# Tuning a nanobody against a Castellaniella acyl-CoA thioester hydrolase

The surface this nanobody covers is mostly a stretch of β-strands on the acyl-CoA thioester hydrolase from Castellaniella, bordered by loops and the end of the C-terminal helix. Small residues sit there among longer polar and charged ones.

Target sequence: MPPDRTNPPGELSIRVYYEDTDAGGVVYYANYLKFFERGRTEWLRALGMDQHTLATQERMMFVVKHADIAYRQPARLDDRILVRTAVTGLGASTIRFGQQALRDDTLLASADIQVCTVHALSFKPIRLSPSIRDLLEKALH

Starting nanobody: QLQLVESGGGLVQAGGSMRLSCAASRNVYDLRVGWHRQAPGKQRELVAKIVFGNTDYADSVKGRFTISRDNTKNTVYLQMNSLKVEDTAVYYCAAFDIFLKGEYWGQGTQVTVSS

The predicted pose of the binder on its target:
């Protein structure tokens, strides 16, 4: 049975709700961080890297080390935002993501996000395991 | 939908420096932009790439070449220092949409390094 292709890998559709907007009716700029986080979470899940399972079984978590976001156009209540996510770099204990938020074909925001892999209990940096590194390298752009 | 125009090539003595420019017809911050080169009789090879803020280089140019981007001018640069005769090639700017939308190439600019 071929898979449902409603959302291609690396894409997540988000509807803007009242909770996402400020008094002016546009998405509050900080909420893009939440949209991008959801995008990374679903991207990792599609690779078999469910963050709950990683924390409990692999004792590994991802924490954001640096975020650089360029805002281009506002999003408004009831807009449908497409979040695109790709891996653009790998270090020993870091993963760098490139992300976009679009309304239709209009670019609303772009993000360059660096995450660090840490031990789930100590929060100290840990190296990517060979198996996880291999999966990420195959998806690297 | 995206046009790339290289400039800055020419003749330079070994040990010299040169900067190539790749002017894009629109903002390319979220595209992978790379410089490739093709020497006579050789295969085209990637020299340097930039995607968002992440850069990467071929081993043969590490420490000598620097790729950079000016998003206000929609331009990607390749600064080439300590040039060698073996750096002689046609240099191409290329952009790739990492979200699978397209591949775009410039026409190339000749770099000739004389001894």
């Amino acid at each position: 049975m071929p898979p449902d292709r409603t959302n291609p890998p690396g894409e997540l559709s988000i509807r803007v709700y009242y909770e996402d907007t400020d008094a002016g009716g546009v998405v509050y700029y900080a909420n893009y961080l939440k949209f991008f986080e959801r995008g990374r979470t679903e991207w990792l899940r599609a690779l078999g890297m469910d963050q709950h399972t990683l924390a409990t079984q692999e004792r590994m978590m991802f924490v954001v080390k640096h975020a650089d976001i360029a805002y281009r156009q506002p999003a408004r209540l009831d807009d449908r935002i497409l979040v695109r996510t790709a891996v653009t770099g790998l270090g020993a204990s870091t993963i760098r993501f490139g992300q976009q938020a679009l309304r239709d074909d209009t670019l609303l925001a772009s993000a360059d996000i660096q995450v660090c892999t840490v031990h789930a209990l100590s929060f100290k940096p840990i190296r990517l395991s060979p198996s996880i590194r291999d999966l990420l390298e195959k998806a690297l752009h | 939908q995206l046009q790339l125009v290289e400039s800055g090539g020419g003749l330079v003595q070994a040990g010299g420096s040169m900067r190539l420019s790749c002017a894009a017809s629109r903002n390319v911050y979220d595209l992978r932009v790379g410089w490739h080169r093709q020497a006579p009789g050789k295969q085209r090879e990637l020299v340097a790439k930039i995607v968002f803020g992440n850069t990467d280089y071929a081993d043969s140019v590490k420490g000598r070449f620097t790729i950079s981007r000016d998003n206000t001018k929609n331009t990607v640069y390749l600064q080439m220092n300590s040039l060698k005769v073996e750096d002689t090639a046609v240099y191409y700017c290329a952009a790739f949409d990492i979200f699978l939308k397209g591949e775009y190439w410039g026409q190339g600019t000749q770099v000739t390094v004389s001894s």

Numbering runs sequentially along each chain, with no antibody scheme. Every structure here is predicted, and every binding verdict is computed from those models rather than measured.

At the start, CDR1 reaches target R72, Q100 and S110, CDR2 lies over T88, G98, A111 and D112, and CDR3 meets R84 through A86, Q100 and H141. Each round mutates the current lead, initially the starting nanobody, and is judged against it. All mutations are in the binder.

## Round 1: N54->R

N54 in CDR2 hydrogen-bonds to the backbone of target T88. N54->R versus the current lead: predicted binding is far weaker.

The model cannot place this variant reliably. Trading a short amide for a long cation may cost the backbone bond with nothing, in this sequence context, to make up for it.

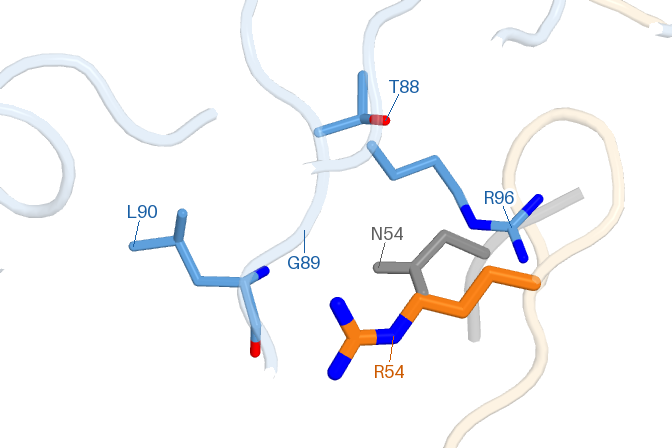
N54->R near target T88 and R96, with the old side chain gray, the new one orange and target residues blue. Here and below, any dashes link polar atoms that lie close in one sampled model; only those that persist from model to model count as bonds in the text.

## Round 2: F52->W + N54->R + E103->R

Binder F52 rests on target G98, A111 and D112, N54 bonds to target T88, and E103 in CDR3 has no regular partner. Once these mutations are made, the binder is expected to grip far more loosely than the current lead.

No dependable pose emerges. N54->R is already damaging alone, so this says little about the other two.

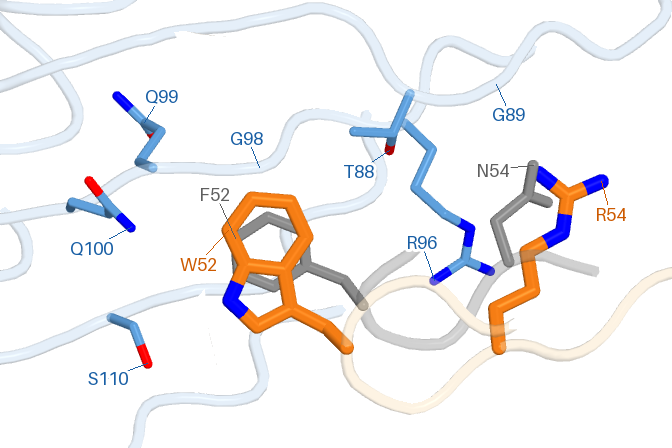
F52->W + N54->R near target T88, R96, G98 and S110.

## Round 3: F99->I

F99 in CDR3 lies against target R84, T85, A86 and Q100. Given F99->I, the model expects greatly diminished binding.

The docking becomes uncertain. Isoleucine is still hydrophobic, which suggests that this patch of strands needs the reach and flat face of the ring as well.

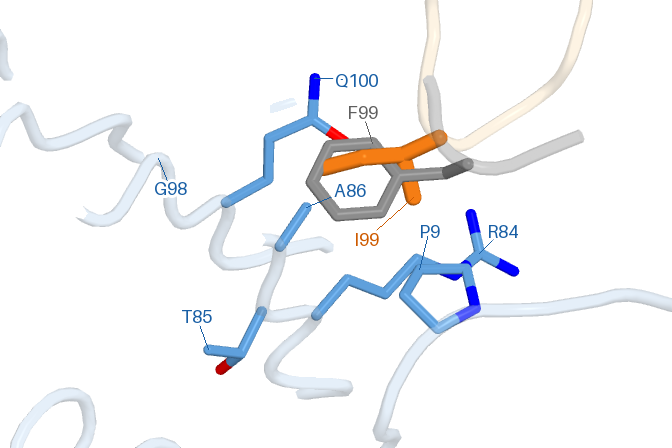
F99->I among target R84, T85, A86 and Q100.

## Round 4: Y29->G + I98->V + F99->R

Y29 in CDR1 touches target S110, I98 in CDR3 touches target H141, and F99 covers the patch around target A86. Against the current lead, this trio is predicted to be far weaker.

There is no trustworthy pose to read. Glycine and valine remove packing surface, and arginine could be repelled by target R84, but the effects cannot be separated.

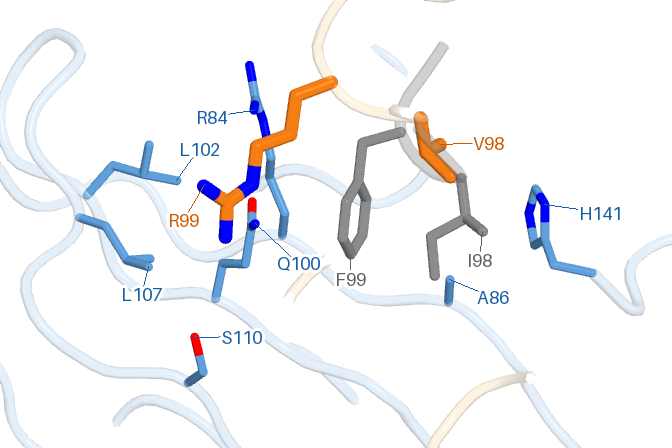
I98->V + F99->R laid onto the earlier design's pose, near target R84, Q100 and H141.

## Round 5: F99->D

Here only the ring lying between target R84 and Q100 changes. With F99->D in place, the modelled grip is much looser than the current lead's.

The model settles on no clear arrangement. An acid might pair with target R84, but aspartate is short and costly to bury, so it probably cannot replace the ring's packing.

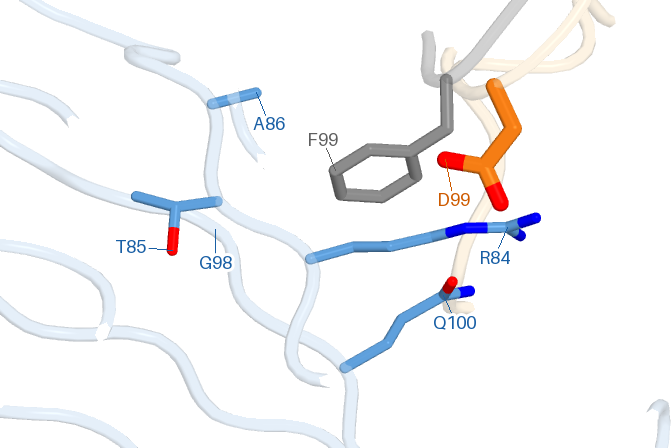
F99->D laid onto the earlier design's pose, near target R84, A86 and Q100.

## Round 6: L100->E

Binder L100, next along CDR3, makes no lasting contact with the target. Given L100->E, the model expects improved binding, and this variant becomes the current lead.

E100 forms a salt bridge with target R84, and binder N54 now also packs against target T88. The gain likely comes from giving an idle position a charged partner while F99 stays in place.

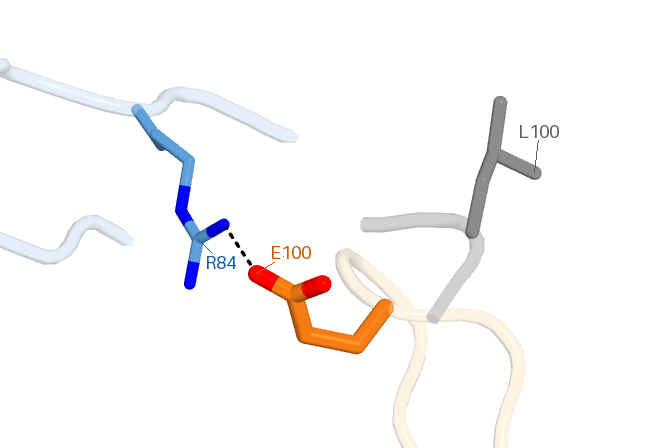
L100->E beside target R84.

## Round 7: G53->N + N54->R + I98->F

The backbone of binder G53 bonds to target D112, N54 engages target T88 and R96, and I98 leans on target H141. This set versus the current lead: stronger in the prediction, so all three carry forward.

N53 hydrogen-bonds to target D68, while R54 forms a salt bridge with target D112 and lies along R96 despite their like charges. F98 settles on target T88, which binder V51 leaves, and F99 extends to target G98 and Q99. Binder Y29 trades a bond to target D68 for packing on A70.

N54->R was harmful in round 1, so its effect apparently depends on its new neighbours or on E100. No single mutation can take the credit.

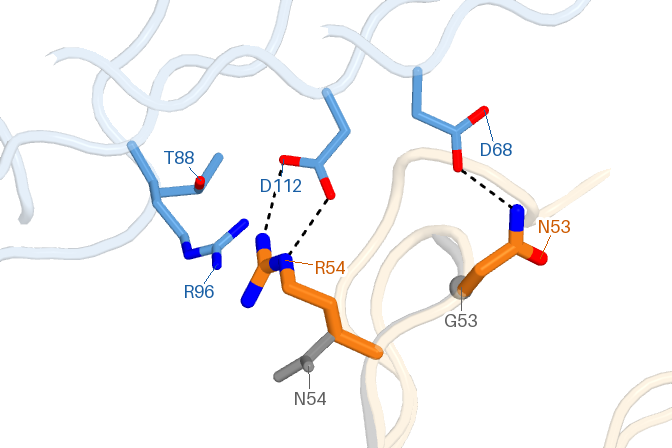
G53->N + N54->R near target D68, R96 and D112, with the old binder laid onto the new pose.

## Round 8: F52->Y + F98->I + E100->L

Binder F52 covers target G98, A111 and D112, F98 sits on target T88, and E100 pairs with target R84. Once all three change, the binder is predicted to hold on far more loosely than the current lead.

Y52 loses target A111, I98 still reaches T88, and L100 only grazes R84. Binder K101 also loses its bond to the backbone of target A139. Round 6 makes the missing salt bridge a plausible contributor, though nothing is isolated here.

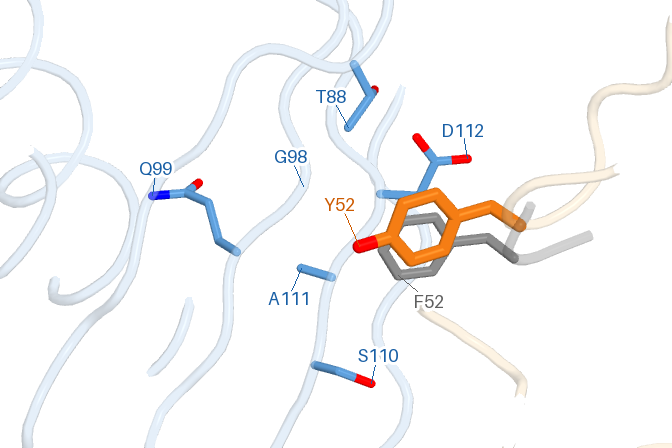
F52->Y near target G98, A111 and D112.

## Round 9: N27->T + N53->L + F99->S

N27 in CDR1 brushes target R72, N53 bonds to target D68, and F99 spans target R84 to A86 and G98 to Q100. Given these mutations, the model expects sharply diminished binding.

No convincing complex forms. Leucine's side chain cannot hydrogen-bond and serine is tiny. Judging by the earlier F99 variants, losing the ring could be enough.

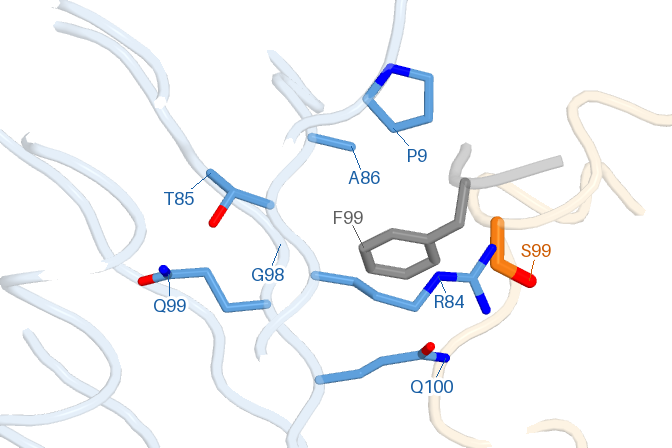
F99->S laid onto the earlier design's pose, near target R84, A86 and G98.

## Round 10: F98->L

Binder F98 rests against target T88. F98->L versus the current lead: computed binding is far weaker.

L98 keeps T88 and adds packing and a backbone hydrogen bond with target H141. Binder Y29 and R32 gain bonds too, but F99 loses target G98 and K101 loses target A139. The contacts do not readily explain so large a drop. Perhaps the ring helps position the rest of CDR3.

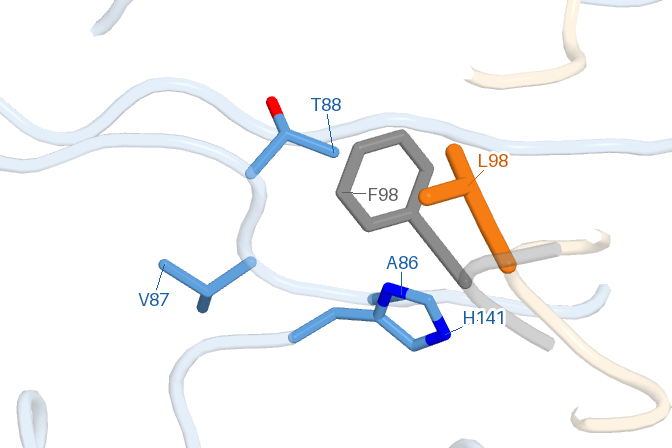
F98->L near target T88 and H141.

## Round 11: F52->M + F96->D + F99->Y

Binder F52 lies over target G98, A111 and D112, F96 in CDR3 skims target L140, and F99 fills the patch around target A86. After these swaps, the expected grip is much looser than the current lead's.

M52 spreads toward target D68, I69 and S110 but leaves G98, and D96 hardly reaches target H141. Y99 bonds to the backbone of target G98 and Q99 while losing T85, and binder K101 releases target A139. The new hydrogen bonds may not repay the disturbed aromatic packing.

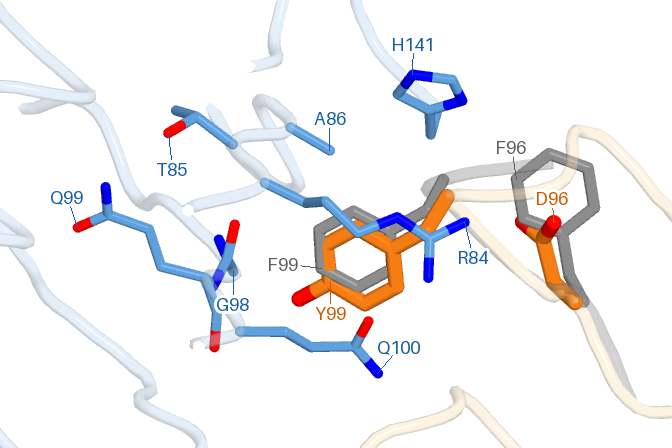
F96->D + F99->Y near target G98, Q99 and H141.

## Round 12: N53->K + R54->H + F99->Q

Binder N53 and R54 engage the target acids D68 and D112, while F99 lies across the strands. Given this combination, the model expects diminished binding, though the drop is less severe than in round 11.

K53 makes a salt bridge with D68, and H54 hydrogen-bonds to D112. Binder Q99 bonds to the backbone of target G98 but packs only against R84 and Q100. Thinner packing and the lost D112 salt bridge plausibly outweigh the gains.

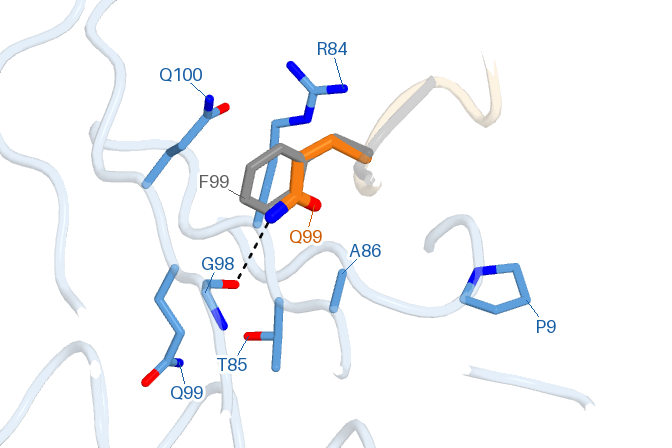
F99->Q among target R84, G98 and Q100.

## Round 13: F99->L

Binder F99 bridges the target strands carrying A86 and G98. F99->L set against the current lead: far weaker predicted binding.

L99 misses target T85 and G98, and the nanobody shifts. Binder Y29 and F52 pick up target D68, while D30 loses its bond to target Q100, F52 leaves G98 and K101 releases A139. The ring seems to set the register for the other loops too.

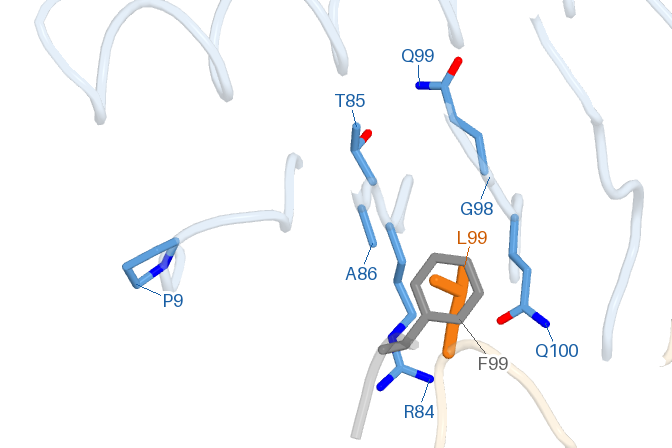
F99->L among target R84, A86, Q99 and Q100.

## Round 14: R54->E + F99->H

Binder R54 pairs with target D112 beside R96, and F99 covers the patch around target A86. Once both are mutated, the binder is modelled as gripping far less tightly than the current lead.

The pose moves. E54 forms its salt bridge with R96 instead, and H99 loses target G98 and Q99. Removing the like-charge pairing is not enough, possibly because the smaller, more polar histidine fits poorly.

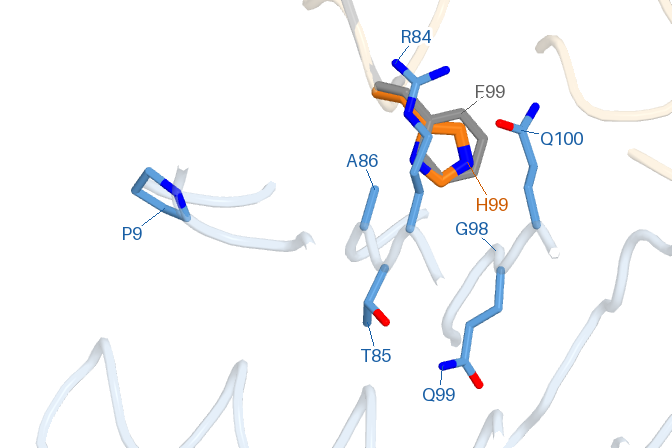
F99->H among target R84, T85, A86 and Q100.

## Round 15: N27->G + D30->Y + E100->Y

Binder N27 just reaches target R72, D30 in CDR1 bonds to target Q100 and touches S110, and E100 pairs with target R84. Given these changes, the model expects much poorer binding.

G27 has no steady partner, and Y30 contacts target L107 instead. Y100 packs and hydrogen-bonds with R84 but brings no charge, while binder R54 gains a bond to target T88. Giving up both acids is the likely cost, although glycine may also loosen CDR1.

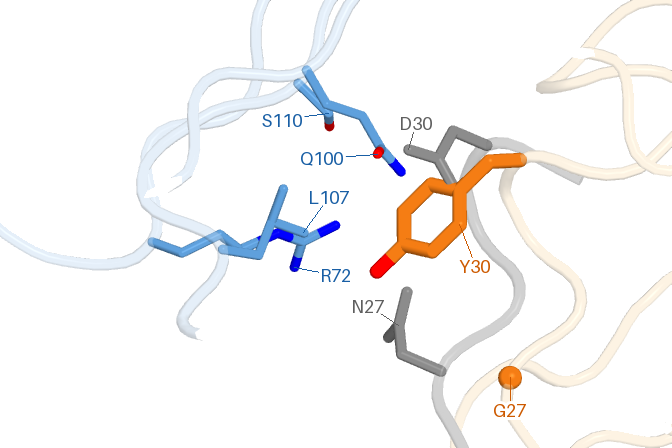
N27->G + D30->Y near target R72, Q100, L107 and S110.

## Round 16: D30->E + F52->Y

Binder D30 touches target Q100 and S110 but bonds only to Q100, and F52 rests on target G98, A111 and D112. This pair versus the current lead: predicted to be stronger, and both are kept.

E30 hydrogen-bonds to Q100 and S110 alike, while Y52 preserves the ring's contacts. Glutamate's extra reach is an appealing explanation, but neither mutation is tested alone. F52->Y also appears in round 8, pointing suspicion at that round's CDR3 changes.

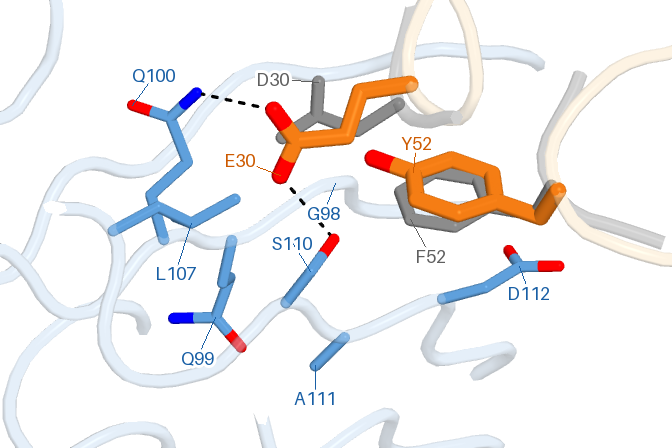
D30->E + F52->Y near target G98, Q100, S110 and D112.

## Round 17: F96->I + G102->R

Neither F96 nor G102 in CDR3 holds a persistent target contact. Once these mutations are made, the binder is expected to grip about as tightly as the current lead, which stays unchanged.

Neither new side chain engages the target. Binder F98 gains target L140, and K101 loses its packing on target H141. Both mutated positions probably lie outside the working interface.

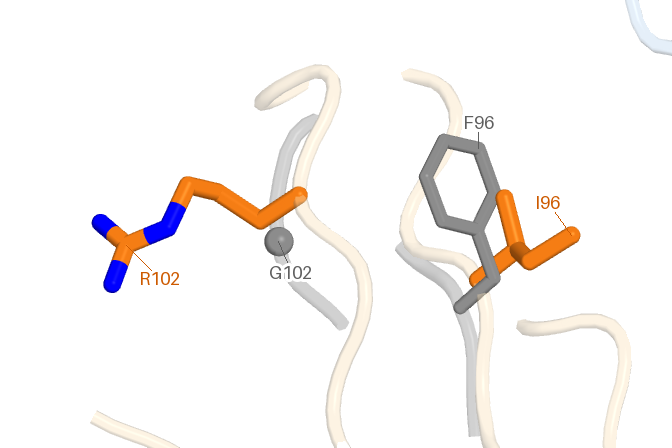
F96->I + G102->R, with no target residue close enough to be drawn.

## What this target wants from a binder

The best design comes from round 16 and carries D30->E + F52->Y + G53->N + N54->R + I98->F + L100->E. It is predicted to bind far better than the start, with a confidently modelled interface.

Final nanobody: QLQLVESGGGLVQAGGSMRLSCAASRNVYELRVGWHRQAPGKQRELVAKIVYNRTDYADSVKGRFTISRDNTKNTVYLQMNSLKVEDTAVYYCAAFDFFEKGEYWGQGTQVTVSS

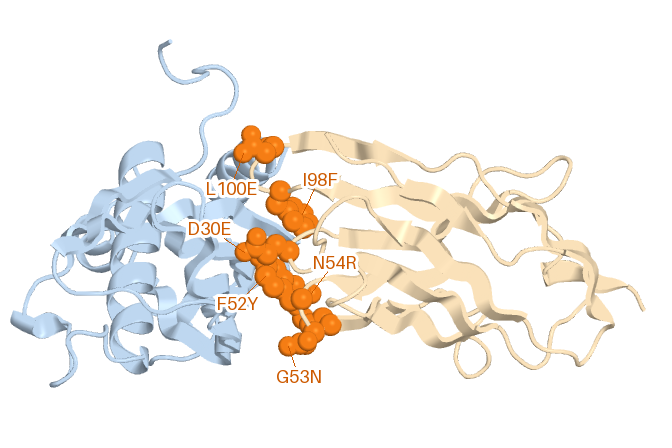
The final complex, with the target pale blue, the binder pale orange and side chains that differ from the start as orange spheres.

Above all, the predictions favor phenylalanine at binder position 99, lying over the small target residues A86 and G98 between R84 and Q100. Every variant replacing it fares worse. They also favor phenylalanine at 98 against target T88, and phenylalanine or tyrosine at 52 over target G98, A111 and D112.

Around those rings, the models prefer matched polar partners: glutamate at binder 100 for target R84 and, on evidence from combined mutations, glutamate at 30 for target Q100 and S110, asparagine at 53 for target D68, and arginine at 54 for target D112. Binder K101, never mutated, holds the target backbone at A139 and L140.

The predictions argue against swapping the rings at binder 98 and 99 for aliphatic side chains, putting polar or charged groups at 99, stripping the acids from 30 and 100, or adding R54 to the starting sequence by itself. Extra hydrogen bonds do not appear to compensate when the aromatic core is disturbed.